Fitting a nanobody to the nonpolar and acidic surface of a carrier domain

A site that sets exposed nonpolar side chains beside a cluster of carboxylates makes two demands on a binder. The nonpolar surface has to be covered closely enough to exclude water, while any acidic group buried along with it needs a hydrogen bond donor or a counter-charge. The target here, a carrier domain-containing protein from Streptomyces, presents such a site to a nanobody (VHH). All structures and effects on binding described here are computed, and none has been measured.

The target sequence is: MGTVSKQELAKRVKSVVVDALDLDMEASALADDMSLYSSTLKMDSMTLLHLLVTFEGEFDIEIDDEIVMNANLDTVHSLVNLVWGVVSTRDAEPVPVAARDGLEG

The starting nanobody is: QVQLVESGGGLVQPGGSLRLSCAASGSISSFRLVGWYRQAPGEQRESVASMLRSGLAMYADSVKGRFTISRDNAKNTVALQMNSLKPEDTAVYYCHAVERLGNTVDEYWGQGTQVTVSS

Residues are numbered sequentially along each chain, without an antibody numbering scheme. At the start, the target's helical residues Met46, Leu49, His50 and Val53 meet all three binding loops and part of the binder's framework. CDR2 also covers target Asp65 and Met69, while the binder's Arg32, Arg53 and Arg100 pair with acids between target Glu56 and Asp65. Each variant is made from the best design so far, the incumbent, and compared with it.

Carrying V98M, the nanobody is predicted to be a stronger binder than the starting design. Val98 in CDR3 rests against target Val53, and methionine keeps that contact while extending to target His50. A longer, flexible nonpolar chain plausibly covers this helix more fully. The variant becomes the incumbent.

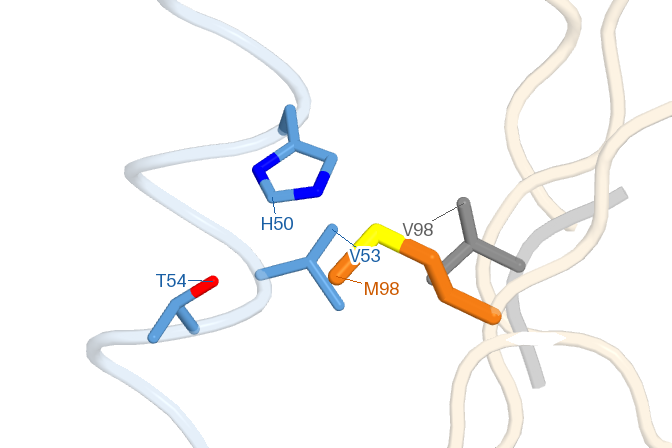
V98M is shown beside target His50, Val53 and Thr54, with the old side chain gray, the new one orange and the target's residues blue. Each close-up shows one of several predicted models, with close polar atoms joined by dashes; only those that persist from model to model count as bonds in the text.

After M58L+R100N, the computed affinity for the target is about the same. In CDR2, Met58 touches target Ser45, Leu49 and Met69, of which leucine retains only Met69. In CDR3, Arg100 forms a salt bridge with target Asp60 and hydrogen bonds to the backbone of Glu56 and Ile61, whereas asparagine only grazes the latter pair. The contacts do not explain why these losses cost so little. The incumbent stays.

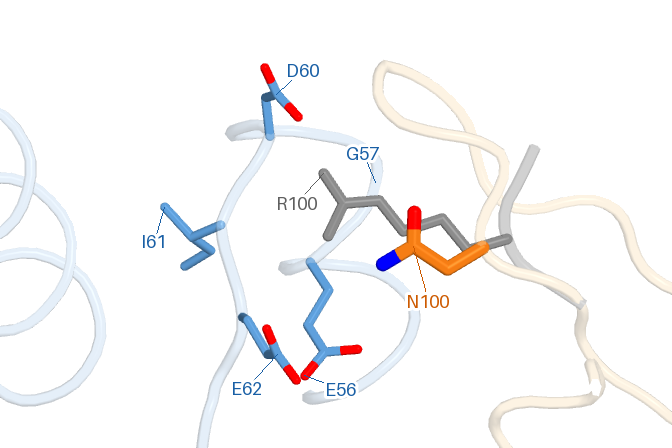
R100N is shown with target Glu56, Asp60 and Ile61.

Predicted affinity following R100F turns out lower. Phenylalanine has neither the charge nor the side-chain donors with which Arg100 engages target Asp60 and the nearby backbone. The variant cannot be placed reliably on the target, so its contacts are unknown. Since asparagine is tolerated here alongside M58L, a bulky ring in polar surroundings is a likelier cause than loss of charge alone. The change is dropped.

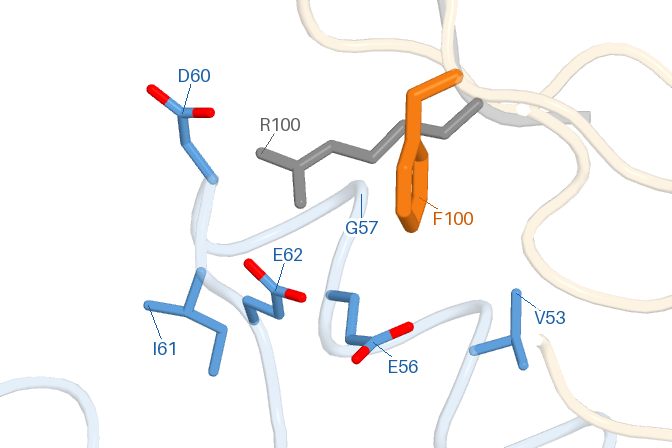
R100F is shown with target Val53, Glu56, Asp60 and Ile61.

Were the binder to take on L33T+S54R, the expected result would be a loss of binding. Leu33 in CDR1 lies against target Leu49 and Val53, and the smaller threonine reaches only Leu49. In CDR2, Arg54 gains a salt bridge with target Asp64 but lacks the serine's side-chain hydrogen bond to Asp65. The binder shifts, bringing its Tyr37 onto target Met46 and ending the packing of its Arg100 against target Asp60. The new ion pair apparently fails to offset these disturbances, and neither change is kept.

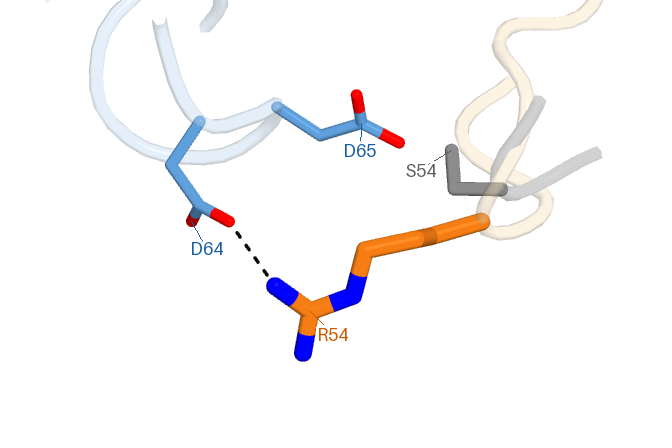
S54R is shown with target Asp64 and Asp65.

With S50K+L56I, the nanobody is predicted to bind much as the incumbent does. Ser50 in CDR2 scarcely reaches target Met46 and Leu49, while lysine lies against both, presumably through its hydrocarbon stem. In the same loop, isoleucine preserves the contact of Leu56 with target Met69. The added packing brings no net gain, and the incumbent is retained.

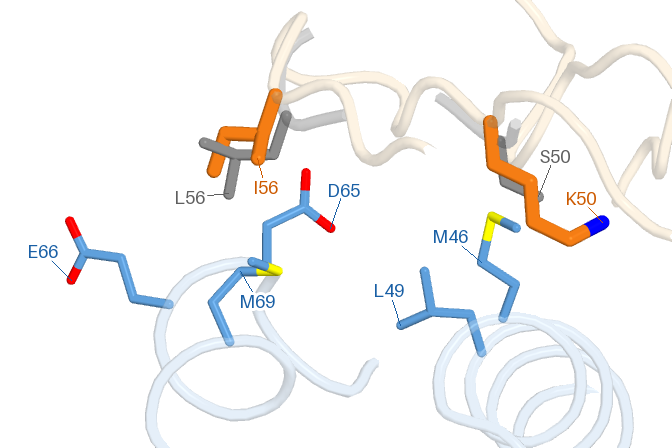
S50K+L56I is shown with target Met46, Leu49, Asp65 and Met69.

After S50R+E107K, the modelled affinity is far lower. Glu107 in CDR3 rests against target His50 and hydrogen bonds to it, and lysine reverses the charge at that contact. Arginine at binder position 50 puts a large charged group where serine just brushes target Met46 and Leu49. Either could be harmful, but no reliable complex emerges to show the new contacts. The variant is set aside.

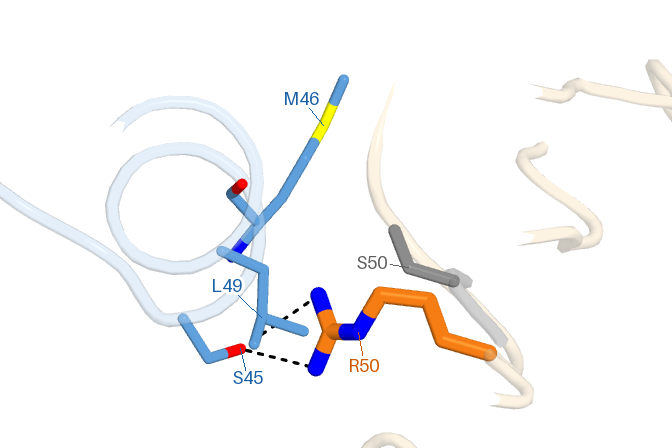
S50R is shown with target Ser45, Met46 and Leu49.

Computed affinity following S54G+M58E turns out far higher. Glycine gives up the side-chain contacts of Ser54 with target Asp65 but keeps the backbone hydrogen bond, and the backbones of the binder's Gly55 and Leu56 now bond to Asp65 as well. Glycine's conformational freedom may let CDR2 curl around the carboxylate. Glu58 loses methionine's contact with target Met69, stays against Ser45 and Leu49, and adds a hydrogen bond to Ser45. Meanwhile the binder's Arg32 releases target Asp65 and the Ile63 backbone. The gain belongs to the pair, and both changes pass into the incumbent.

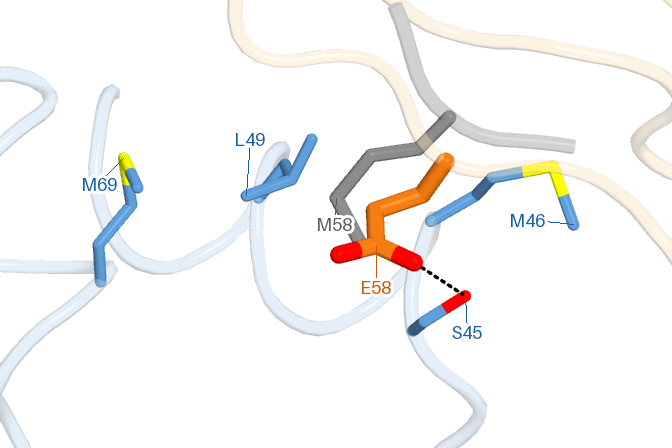
M58E is shown with target Ser45, Met46, Leu49 and Met69.

Were the binder to adopt G55N+H96T, the predicted result would be a large loss of binding. Asn55 loses the backbone hydrogen bond that glycine makes to target Asp65. In CDR3, His96 has only a glancing contact with target His50, and threonine makes no persistent contact. Although the binder's Arg32 regains its former partners, disruption of the CDR2 turn is a plausible cause, and a structural role for His96 cannot be excluded. The incumbent stands.

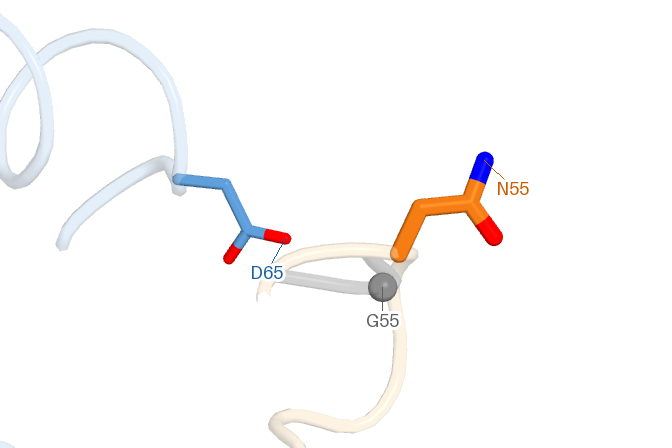
G55N is shown with target Asp65.

Carrying R32H+L56K, the nanobody is expected to be a much weaker binder. His32 in CDR1 still touches target Val53 but loses the arginine's salt bridge with Glu56. Lys56 retains the leucine's contacts with target Asp65, Val68 and Met69, yet brings a charge next to nonpolar side chains. The missing ion pair, the cost of partly burying lysine, or both may be responsible. Neither change is retained.

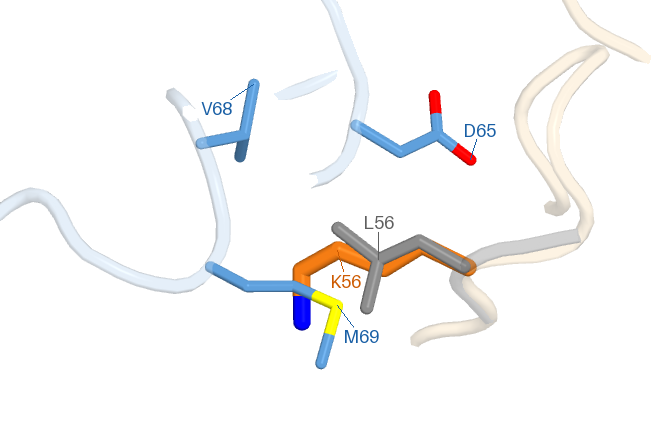
L56K is shown with target Asp65, Val68 and Met69.

After L33I+E58S, the predicted affinity is far lower. Ile33 keeps the leucine's contacts with target Leu49 and His50 and adds Val53. Ser58 still hydrogen bonds to target Ser45 but no longer packs against it or Leu49, and the binder's Glu107 loses its hold on target His50. The length of Glu58 may therefore matter as well as its polarity, or the branching of isoleucine may unsettle the fit around the histidine. The variant is discarded.

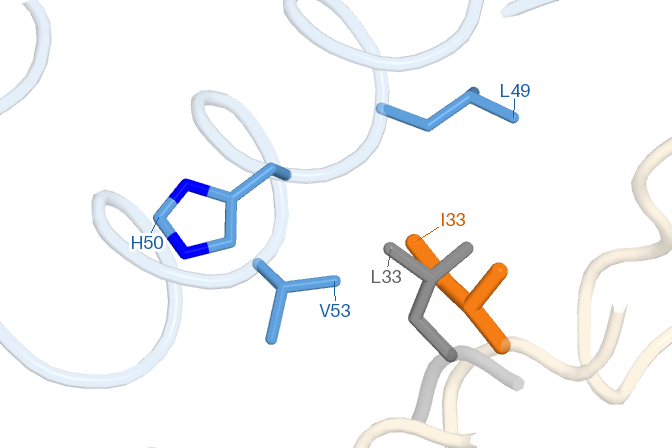
L33I is shown with target Leu49, His50 and Val53.

Modelled affinity following G54S+E107R turns out much lower. The restored Ser54 recovers its side-chain contacts with target Asp65, but the backbone bonds from the binder's Gly55 and Leu56 disappear, supporting the idea that they depend on Gly54. Arg107 hydrogen bonds to target Thr54 in place of the glutamate's partner, His50. Separate parts of the interface are disturbed at once, so the loss cannot be apportioned. The incumbent remains.

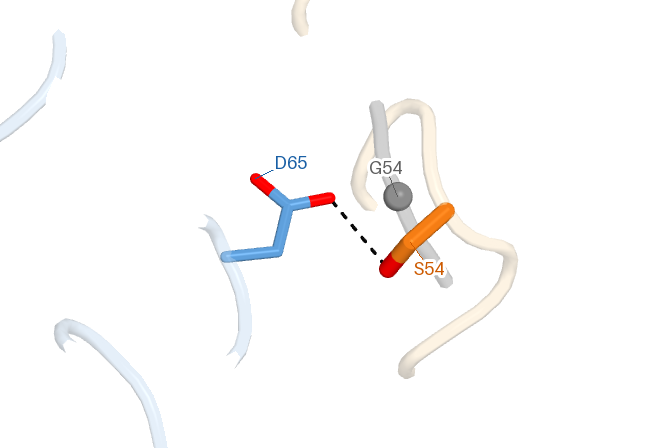
G54S is shown with target Asp65.

Were the binder to take on L33Y+S50Y, the computed result would be a large loss of binding. Tyr33 keeps target Leu49 but exchanges His50 for Val53, and Tyr50 meets target Leu49 and Met69 where serine touched Met46. The binder moves, its Leu52 leaves target Leu49, and its Gly55 and Leu56 lose their bonds to Asp65. Together the rings seem too large for the existing fit, and they are not carried forward.

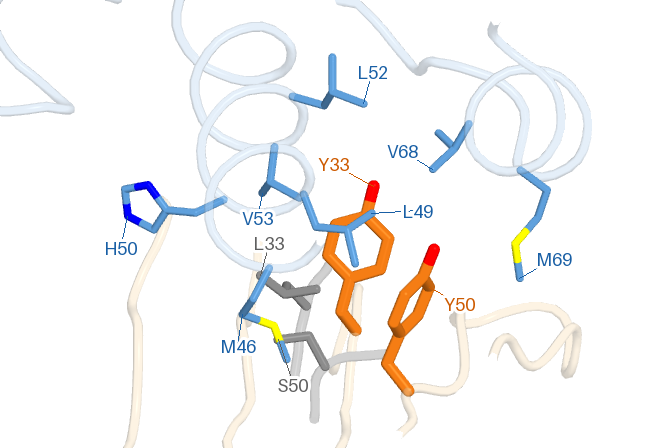
L33Y+S50Y is shown with target Met46, Leu49, His50, Val53 and Met69.

Bearing L33S+G102T, the nanobody is predicted to bind far more weakly. Serine removes most of the nonpolar surface that Leu33 lays on target Leu49 and His50. Threonine may restrict CDR3 where Gly102 passes lightly by target Gly57. Both explanations are tentative because the variant has no dependable placement on the target. The incumbent is unchanged.

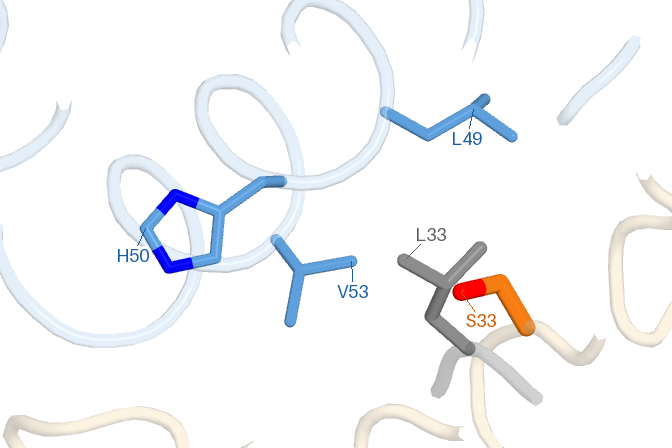
L33S is shown with target Leu49, His50 and Val53.

After M98A+R100K, the expected affinity is lower. The binder settles in a different position, with Ala98 against target Met46 instead of the His50 and Val53 that methionine covers. Lys100 touches target Val53 and pairs with Glu56, whereas arginine pairs with Asp60. Removing the methionine's bulk plausibly lets the binder slide along the helix. The pair is rejected.

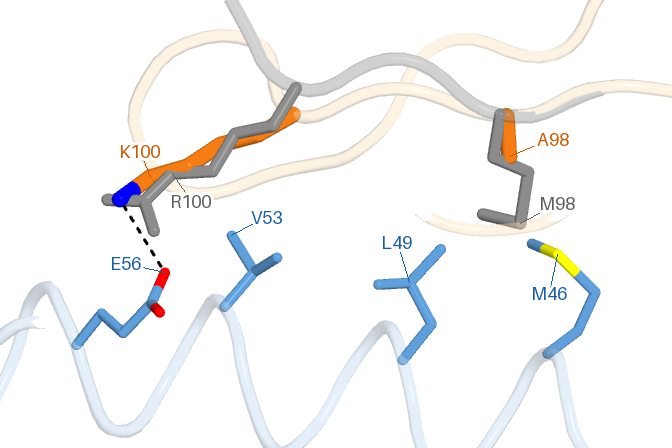
M98A+R100K is shown with target Met46, Leu49, Val53 and Glu56, the old binder being laid onto the new pose.

Predicted affinity following R100K+N103G turns out higher. Here Lys100 keeps the salt bridge with target Asp60 and the packing against Glu56 and Asp60, though it loses the arginine's hydrogen bond to the Ile61 backbone. Position 103 in CDR3 only skims the target as either residue. Elsewhere the binder's Arg32 gains contact with target Glu62, and its Val105 with target Gly57, so a more flexible loop may be settling closer. Lysine's presence in this variant also points to M98A as the likelier liability in the preceding one. Both changes enter the incumbent.

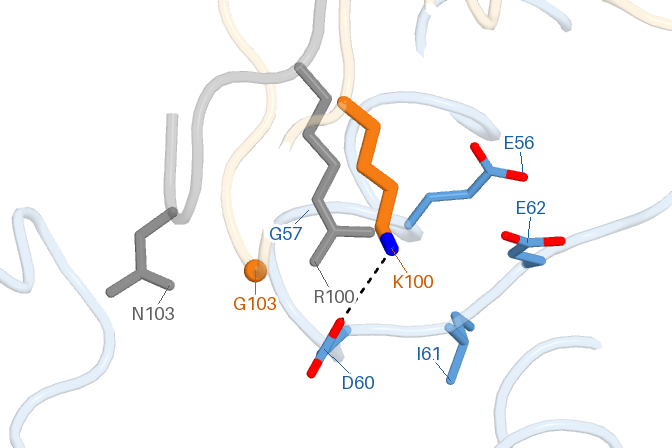
R100K+N103G is shown with target Glu56, Gly57, Asp60 and Ile61.

Were the binder to adopt M98W+K100N, the modelled result would be a large loss of binding. Trp98 touches target His50 and Val53 as methionine does, while Asn100 trades the Asp60 salt bridge for a hydrogen bond to the backbone of target Glu56. The binder's Leu52 and Val105 leave target Val68 and Gly57 respectively, and its Glu107 loses the hydrogen bond to His50. Asparagine's earlier tolerance suggests that tryptophan wedges the surfaces apart, although the surrounding sequence now differs. Neither change is kept.

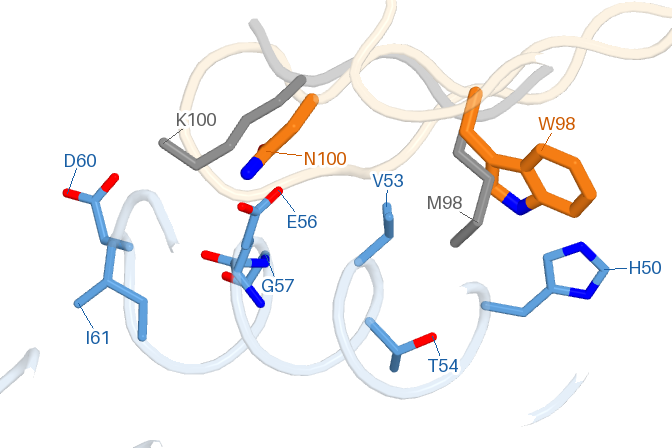
M98W+K100N is shown with target His50, Val53, Glu56 and Asp60.

The best design overall carries S54G+M58E+V98M+R100K+N103G. It is predicted to bind far more strongly than the starting nanobody, and its interface is modelled with confidence.

Its sequence is: QVQLVESGGGLVQPGGSLRLSCAASGSISSFRLVGWYRQAPGEQRESVASMLRGGLAEYADSVKGRFTISRDNAKNTVALQMNSLKPEDTAVYYCHAMEKLGGTVDEYWGQGTQVTVSS

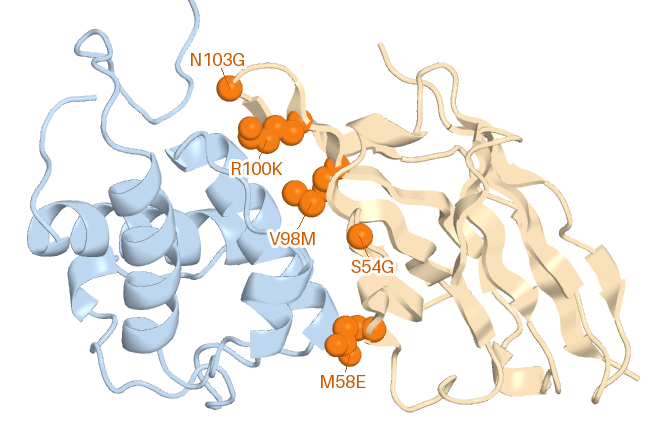
The whole final complex is shown with the target pale blue, the binder pale orange and the side chains that differ from the start as orange spheres.

Over the target's Leu49, His50 and Val53, the predictions favor nonpolar side chains of moderate size, namely the binder's Leu33 and Met98, with Glu107 hydrogen bonding to the histidine. Around target Asp65 they favor a CDR2 turn in which Gly54 and Gly55 offer their backbone to the carboxylate, flanked by Leu52 and Leu56 on the neighboring nonpolar surface. Binder position 58 is best served by glutamate, which both packs and hydrogen bonds at target Ser45. The target's Glu56 and Asp60 are met by positive charge from Arg32 and Lys100, the latter favored together with Gly103.

The predictions disfavor aromatic rings at binder positions 33, 50, 98 and 100, small residues at 33, 58 and 98, positive charge at 56 and 107, and side chains on the CDR2 glycines. Apart from V98M and R100F, these preferences rest on paired changes and are less certain for any single position. Overall, the favored binder covers the helix without crowding it and meets the acids with backbone donors as well as flexible basic side chains.